# Substitutions in a minibinder against a Pseudomonadota metal-binding protein

The target was a metal-binding protein from Pseudomonadota.

Target sequence: MKLPAEFLSKTGLLCSLLFAATVQAAQVELWKDPNCGCCLEWAKHMEQNGFEVKIHNSGNEEQRAALGITPKYGSCHTATVEGYALEGHVPAAEVKRLLREKPDALGLAVPAMPVGSPGMDNPYYQGRQDPYEVLLLQKDGSSSVYQSYPEKK

Starting minibinder sequence: MEELVREFEREMKPIKKLGADKSGYDNVLDLYTWKIKTNAKSKEEFEEYKKKLYELYYKYLLN

Structure prediction before any mutation:
């Protein structure tokens, strides 16, 4: 006896209707100085990787401090995503990893503006990559290496 | 601070030779504006050195 497609459809439809919420792109809130071009290139990098970016052209110093990011981790822009802080030119791959792993942490930082990081990779540099680390920031002000660039073997 | 201005000029010199467009000049300017901002002891010192960077930026962009 074949099960009618209507039966399987009703069961699947009921579960689908309960979960029929649209999948929304994760939203990144970005604070930067109005004239920061590399900050916009980072925002473009994030958008190309499936994030939506809302830009605040009000500088980032106040927001960095409000998030508890100490100055030694500072960069030209500060962002938030799903309750995590992002300081500087953090690669989208590491942001995606952060959102998968959901550590009990403050967020991620790439201090300063390393050449070769996203938004600091203008063709002028001809693929030059200064070594840098993505840091996992803890709420107590400490940090650890989350990912090295270039990747260590 | 004067060392940062010298570094900036050294970075600006090869950009035209490497065939980069305005965006290359802008990226280097962004980097050194950040470096000046984080090393300045006052808003006045930041603005003074930012002016020096822009003078060099236009010198090399327009030359």
């Amino acid at each position: 006896m074949k099960l009618p497609a209507e039966f399987l459809s009703k069961t699947g439809l009921l579960c689908s209707l309960l979960f029929a919420a649209t999948v929304q792109a994760a939203q990144v809130e970005l604070w930067k100085d109005p004239n920061c071009g590399c900050c916009l290139e980072w925002a473009k990098h994030m958008e190309q990787n499936g994030f939506e970016v809302k830009i605040h052209n009000s500088g980032n110093e106040e927001q960095r401090a409000a998030l508890g990011i100490t100055p030694k981790y500072g960069s030209c822009h500060t962002a938030t995503v799903e309750g995590y802080a992002l300081e500087g030119h953090v690669p989208a791959a590491e942001v995606k990893r952060l959102l998968r792993e959901k550590p009990d942490a403050l967020g991620l930082a790439v201090p300063a503006m390393p050449v070769g990081s996203p938004g600091m990779d203008n063709p002028y540099y001809q693929g030059r990559q200064d070594p840098y680390e993505v840091l996992l920031l803890q709420k107590d002000g400490s940090s650890s290496v989350y990912q090295s660039y270039p990747e260590k073997k | 601070m004067e060392e940062l201005v010298r570094e900036f000029e050294r970075e600006m010199k090869p950009i035209k030779k490497l065939g980069a467009d305005k965006s290359g000049y802008d990226n280097v300017l962004d980097l050194y504006t950040w470096k000046i901002k984080t090393n300045a002891k006052s808003k006045e010192e930041f603005e003074e050195y930012k002016k020096k960077l822009y003078e060099l930026y236009y010198k090399y962009l327009l030359n």

All structures were computed models, and all binding outcomes were predictions rather than measurements.

## Asp30 to His

In the starting binder, Asp30 on helix 2 lay against target Gly37 and Cys38 and hydrogen-bonded to their backbone. The His variant was predicted to leave the binder less able to bind the target. The binder docked differently, with His30 only grazing target Met113, which suggested that the ring fitted poorly against this stretch of backbone.

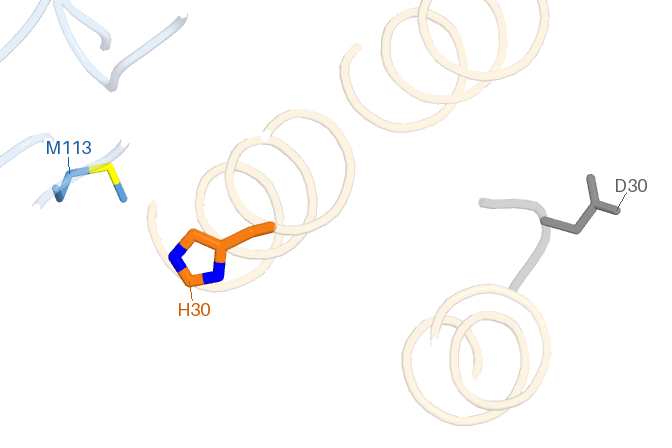
Asp30 to His near target Met113, with the old binder overlaid on the new pose, the old side chain gray, the new one orange and the target blue. In every panel, a dashed line is a polar contact in that particular model; the text follows the consensus of the predictions, so the two can differ.

## Asn27 to Phe

Binder Asn27, on helix 2, contacted target Met120, Asn122 and Tyr125 and hydrogen-bonded to Tyr125 and the Gly119 backbone. With Phe in its place, predicted binding fell. The ring kept the packing but made neither hydrogen bond, and binder Ser23 lost its backbone bond to target Asn122. Nonpolar contact apparently could not replace these polar interactions.

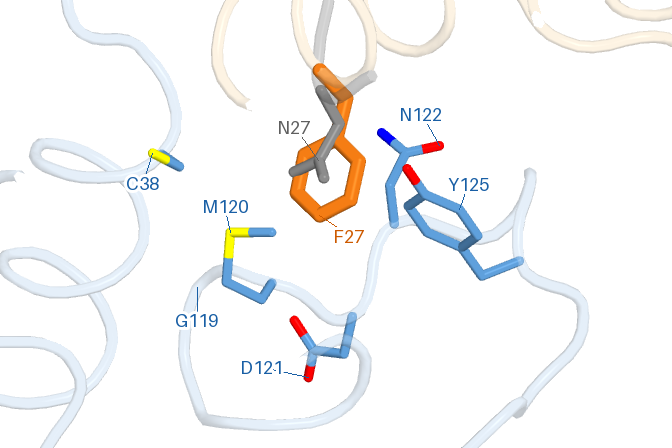
Asn27 to Phe, with target Gly119, Met120, Asn122 and Tyr125.

## Ala20 to Val

Ala20, in the loop between the binder's first two helices, rested on target Tyr124. After substitution to Val, the candidate showed a loss in predicted affinity relative to the parent sequence. The pose changed, and Val20 had no lasting target contact. A side chain branched so near the backbone may have suited this loop poorly.

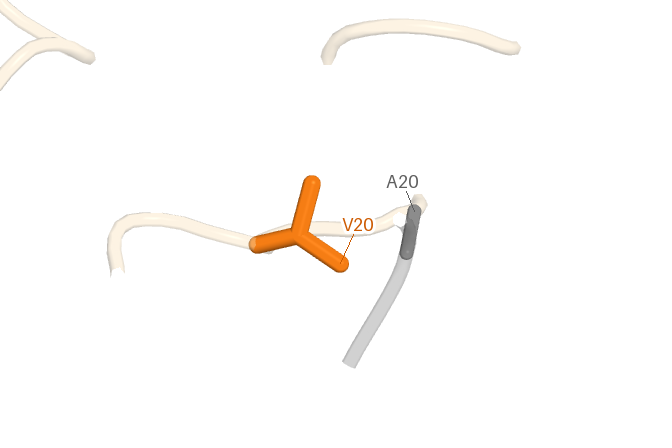
Ala20 to Val, with the old binder overlaid on the new pose.

## Lys37 to Glu

Binder Lys37, on helix 2, formed salt bridges with target Asp33 and Glu61. The computed effect of changing it to Glu was strongly unfavorable for binding. No reliable complex emerged, probably because the charge reversal replaced attraction to two carboxylates with repulsion.

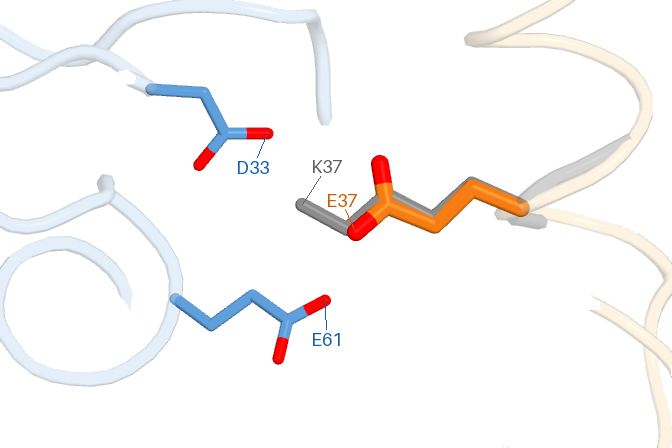
Lys37 to Glu overlaid on the parent pose, with target Asp33 and Glu61.

## Asn27 to His

This candidate replaced binder Asn27, the hydrogen-bond partner of target Gly119 and Tyr125, with His. With this substitution, modeled binding weakened. His27 touched target Cys38 and Asn122 but lost both bonds and the packing against Met120 and Tyr125. Although polar, the larger ring probably could not reproduce the geometry of the amide.

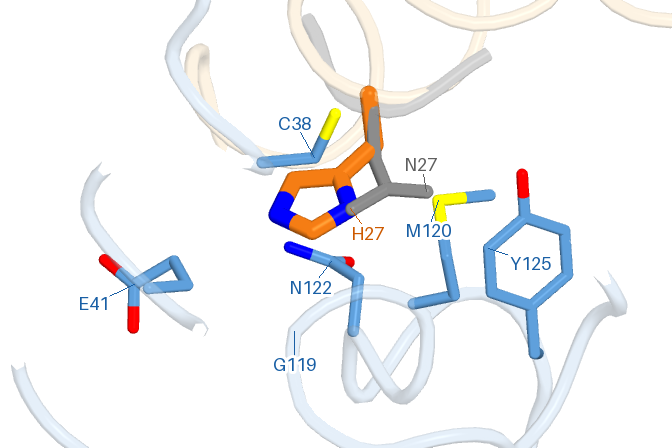
Asn27 to His, with target Cys38, Gly119, Asn122 and Tyr125.

## Asp30 to Leu

Binder Asp30, which bonded to the backbone of target Gly37 and Cys38, was changed to Leu. The modeled interface was plausibly less stable afterward. The binder could not be placed with confidence, so the new contacts were unknown, but Leu may have been too bulky to sit so close to the target backbone.

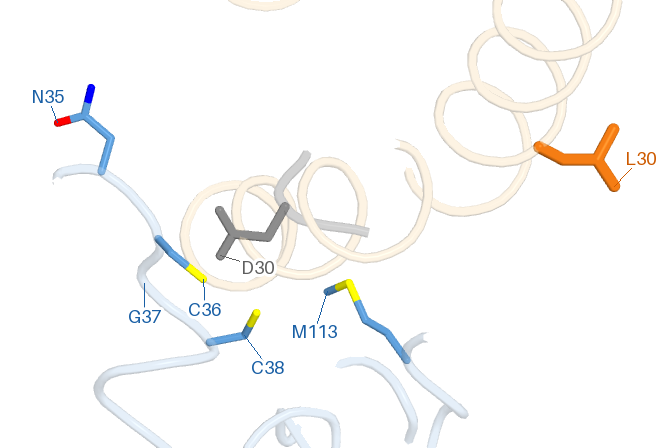
Asp30 to Leu overlaid on the parent pose, with target Asn35 through Cys38.

## Ser23 to Ile

Binder Ser23, on helix 2, held target Asn122 through backbone and side-chain hydrogen bonds. The Ile variant was expected to be less able to bind the target. Its position on the target was uncertain. Ile has no hydroxyl and adds branched bulk, and either change could have disrupted the pairing with Asn122.

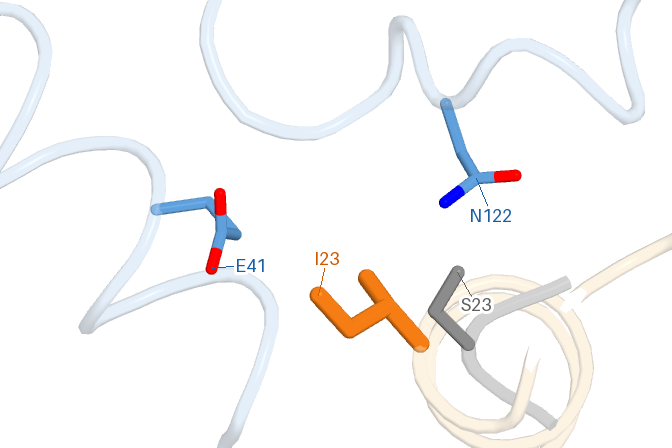
Ser23 to Ile, with target Glu41 and Asn122.

## Gly24 to Ala

Binder Gly24, on helix 2, made only glancing contact with target Asn122 and Tyr124. With Ala in place, predicted binding rose sharply, and the candidate became the parent sequence.

Ala24 packed against target Tyr124. Its methyl group probably filled space beside the ring, and may also have steadied the helix, since Ala favors helical structure much more than Gly does. The gain came even though binder Ala20, Leu31 and Lys37 lost their contacts with target Tyr124, Met113 and Asp33, respectively.

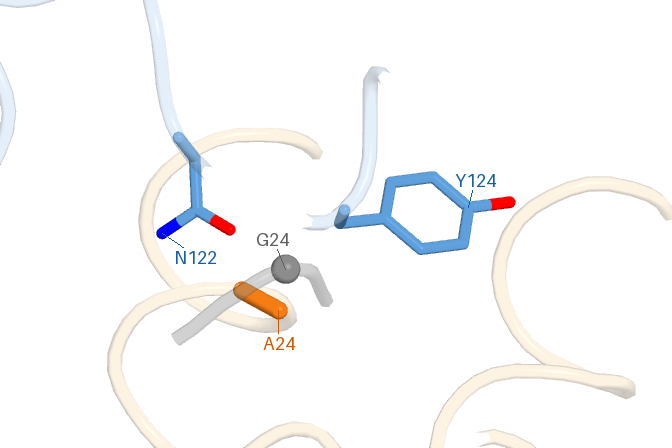
Gly24 to Ala, with target Asn122 and Tyr124.

## Trp34 to Arg

In the new parent sequence, Trp34 on helix 2 covered target Gly74, Ser75, Ala112 and Met113. After substitution to Arg, the binder showed a large loss in predicted affinity. Modeling gave no dependable pose. This uncharged patch likely suited a broad indole ring better than a flexible, charged side chain that is costly to remove from water.

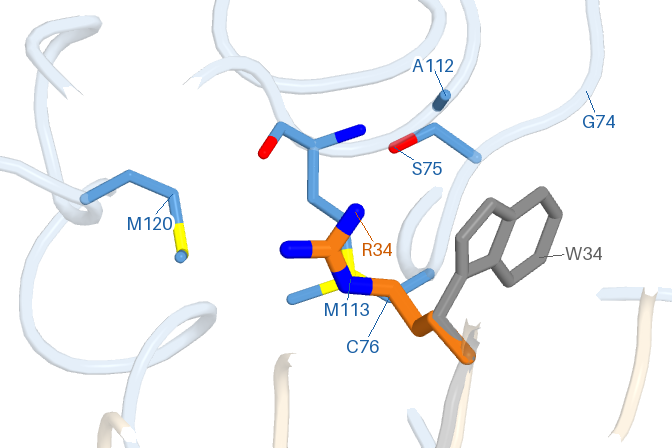
Trp34 to Arg overlaid on the parent pose, with target Gly74, Ser75, Ala112 and Met113.

## Ala20 to Tyr

Binder Ala20, now without a persistent target contact, was replaced by Tyr. The predicted effect was favorable for binding, and Tyr20 was carried forward with Ala24.

The ring lay against target Pro123 and Tyr124, and the residue hydrogen-bonded to target Gln126, while binder Leu18 lost contact with Tyr124. A long, flat side chain seemed to let the binder loop reach surface that Ala could not.

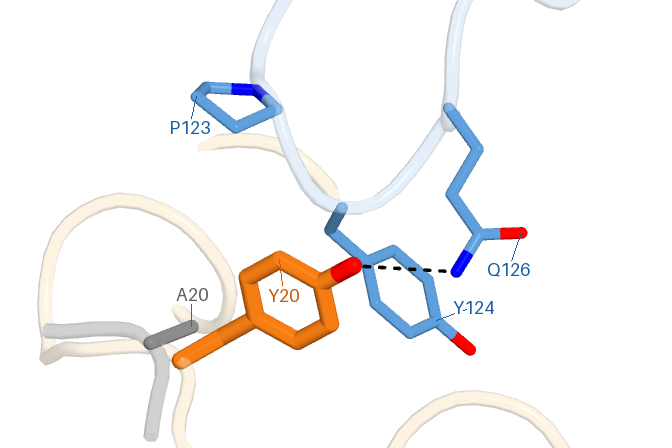
Ala20 to Tyr, with target Pro123, Tyr124 and Gln126.

## Leu31 to Gln

Binder Leu31, on helix 2, sat against target Met120. With Gln there, predicted binding weakened. Gln31 kept that contact and hydrogen-bonded to target Tyr125, but binder Asn27 lost its own bond to Tyr125. The substitution thus appeared to trade one bond for another while placing a polar group against a nonpolar methionine.

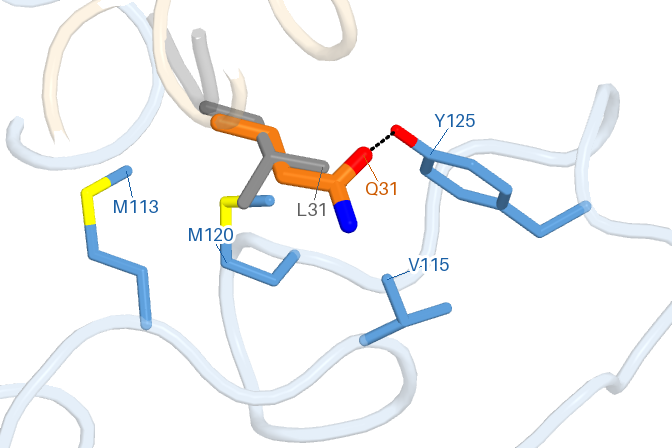
Leu31 to Gln, with target Met113, Val115, Met120 and Tyr125.

## Glu55 to Asp

Binder Glu55, on helix 3, had no consistent contact with the target. After substitution to Asp, the modeled interface was plausibly as stable as before, and the parent sequence was retained. Asp55 did not engage the target either, which likely explained why shortening the side chain mattered little.

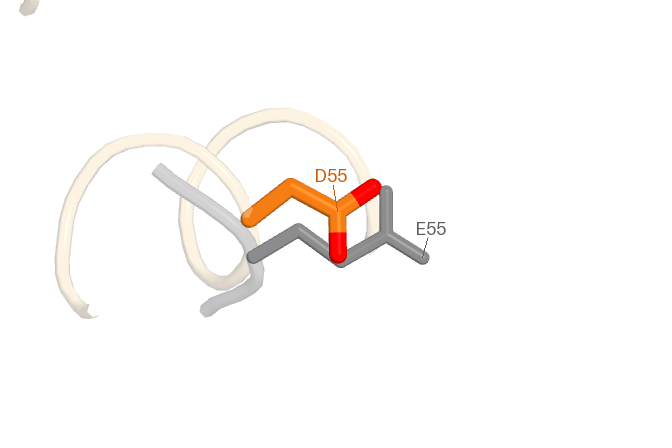
Glu55 to Asp, with no target residue near enough to be drawn.

## Asn27 to Phe alongside Tyr20 and Ala24

Phe was tried again at binder Asn27, which still hydrogen-bonded to target Gly119 and Tyr125. The variant was predicted to be less able to bind than the parent sequence.

Again the packing survived and both bonds disappeared. Binder Glu11 gained packing and a hydrogen bond with target Tyr125 but lost a bond to Tyr124. Binder Tyr20 also lost its bond to target Gln126, and binder Leu31 its contact with target Met120, suggesting that the ring disturbed the surrounding interface.

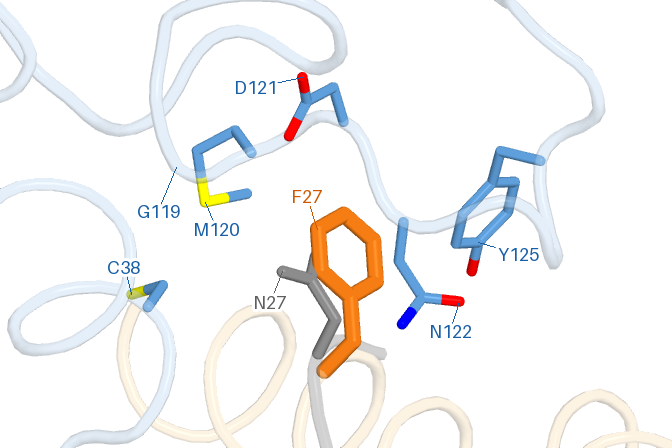
Asn27 to Phe, with target Gly119, Met120, Asn122 and Tyr125.

## Asn27 to Lys

Binder Asn27, with the same bonds to target Gly119 and Tyr125, was next changed to Lys. With Lys in place, computed binding fell.

Lys27 kept the packing and the Gly119 bond and added a salt bridge to target Glu41, while binder Lys37 regained its bridge to target Asp33. However, target Tyr125 lost both its bond to position 27 and its contact with binder Val28. Every replacement for Asn27 was larger and lacked the Tyr125 bond, so either feature may have been responsible.

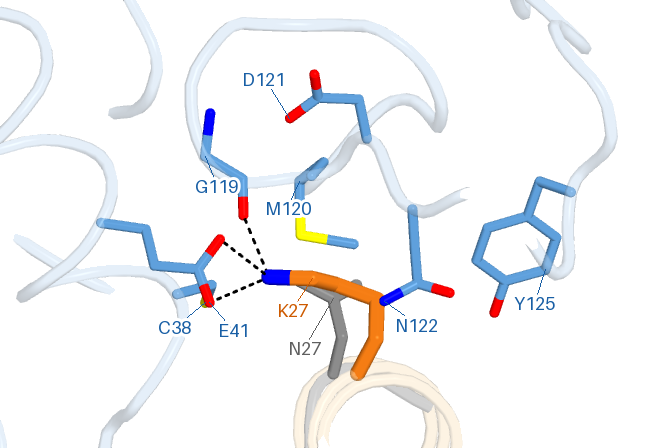
Asn27 to Lys, with target Glu41, Gly119 and Tyr125.

## Ile15 to Trp

Binder Ile15, on helix 1, leaned against target Tyr124. After substitution to Trp, expected affinity dropped far below that of the parent sequence. No well-defined complex was obtained. The indole was probably too large to fit among the binder residues already surrounding Tyr124.

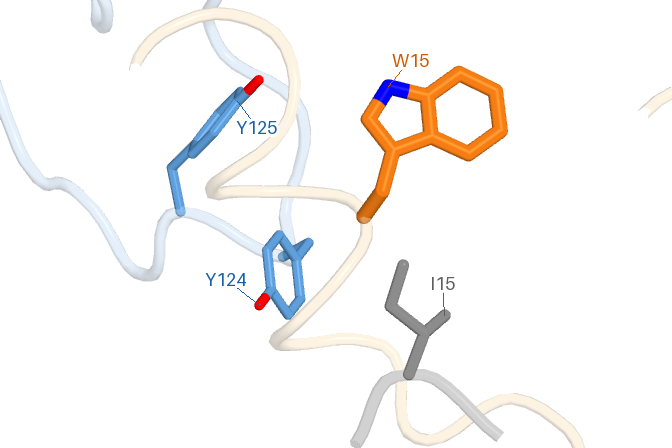
Ile15 to Trp overlaid on the parent pose, with target Tyr124 and Tyr125.

## Glu11 to Asp

Binder Glu11, on helix 1, made backbone and side-chain hydrogen bonds with target Tyr124. The predicted effect of Asp was neutral for binding, and it was not adopted. Only the backbone bond remained, and binder Asn27 and Val28 no longer packed against target Tyr125. The lost contacts appeared dispensable in this setting.

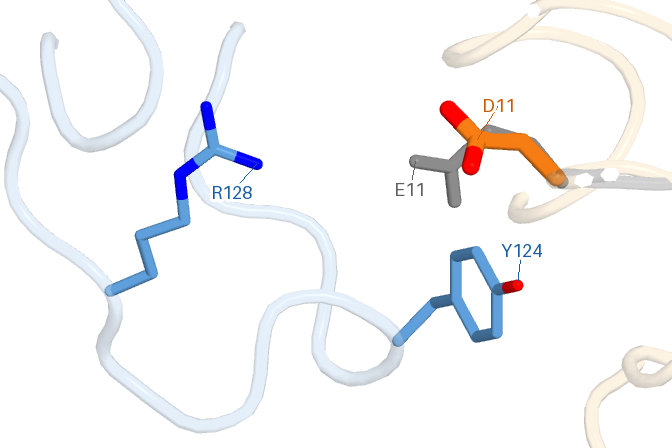
Glu11 to Asp, with target Tyr124 and Arg128.

## Tyr20 to His

Binder Tyr20 contacted target Pro123 and Tyr124 and hydrogen-bonded to Gln126. With His there, modeled binding held steady, and the parent sequence kept Tyr. His20 preserved both packing contacts without the hydrogen bond, suggesting that ring packing supplied most of the benefit at this position.

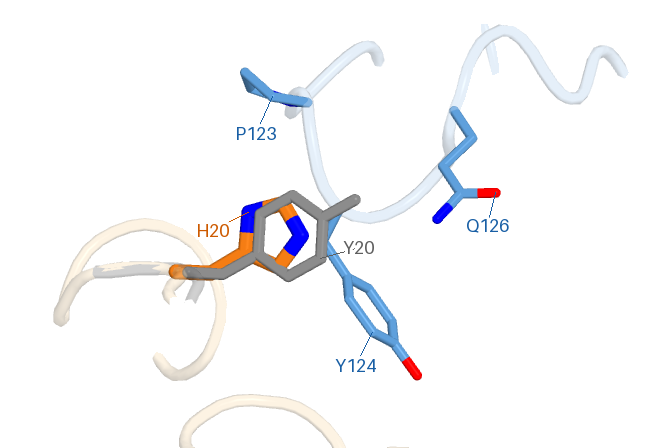
Tyr20 to His, with target Pro123, Tyr124 and Gln126.

## Pro14 to Asn

Binder Pro14, within helix 1, only brushed target Tyr124. After substitution to Asn, the modeled interface was plausibly more stable, and the candidate became the parent sequence.

Asn14 hydrogen-bonded to Tyr124, while binder Glu11 lost its backbone bond to that residue. The gain may have come from the new bond, from removing a proline that interrupted helical hydrogen bonding, or from both.

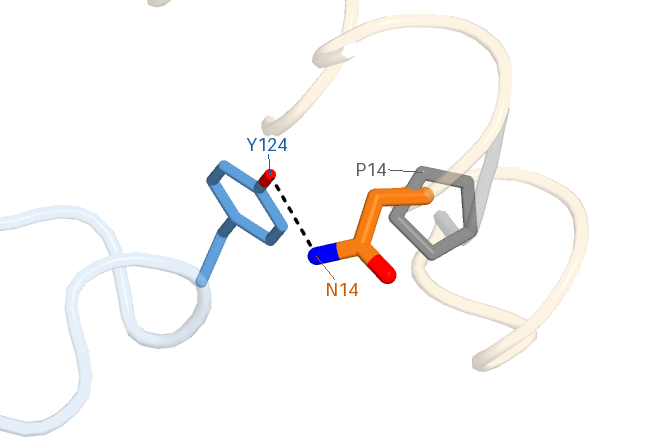
Pro14 to Asn, with target Tyr124.

## Asp30 to Ala

Binder Asp30 still bonded to the backbone of target Gly37 and Cys38 and packed against Cys38. The Ala variant was predicted to be about as able to bind the target, and Asp was retained.

Ala30 kept only the Cys38 packing, while binder Asn27 gained a hydrogen bond to target Glu41 and lost contact with target Met120. Although the parent sequence had since changed, this result suggested that His and Leu had fared worse because of their bulk rather than the missing bonds.

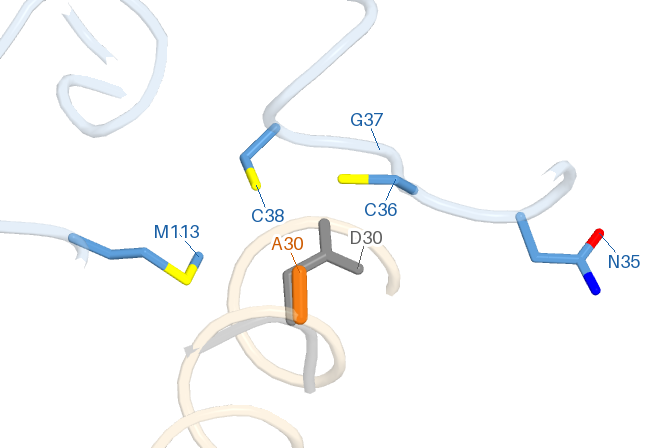
Asp30 to Ala, with target Asn35 through Cys38.

## The design with Pro14 to Asn, Ala20 to Tyr and Gly24 to Ala

The best design carried these three substitutions. It was predicted to bind far better than the starting sequence, and its interface was modeled with confidence.

Final sequence: MEELVREFEREMKNIKKLGYDKSAYDNVLDLYTWKIKTNAKSKEEFEEYKKKLYELYYKYLLN

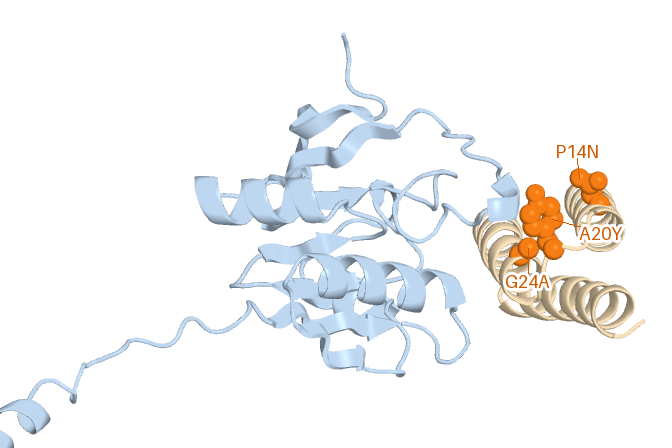
The final complex, with the target pale blue, the binder pale orange and the side chains that differ from the start as orange spheres.

## What the predictions favored

The predictions favored a binder that closely surrounded target Tyr124, which all three retained substitutions contacted. The preferred residues were a small Ala at binder position 24, an aromatic Tyr or His at 20 and a hydrogen-bonding Asn at 14. Binder Ile15 and Val28 added aliphatic packing, and position 11 accepted either Glu or Asp.

Binder helix 2 carried the rest of the interface. It was best served by Ser23 bonding to target Asn122, Asn27 bonding to target Gly119 and Tyr125, nonpolar Leu31 against target Met120, Trp34 over the patch around target Ala112 and Met113, and positively charged Lys37 beside target Glu61. Position 30 suited a compact residue, either Asp or Ala.

The predictions argued most strongly against Trp at binder position 15, Arg at 34, Glu at 37 and leaving Gly at 24. They also disfavored larger residues at 27 and 30, branched Val at 20 or Ile at 23, and polar Gln at 31. An added salt bridge or hydrogen bond did not improve predicted binding when it came at the cost of the bond between binder Asn27 and target Tyr125.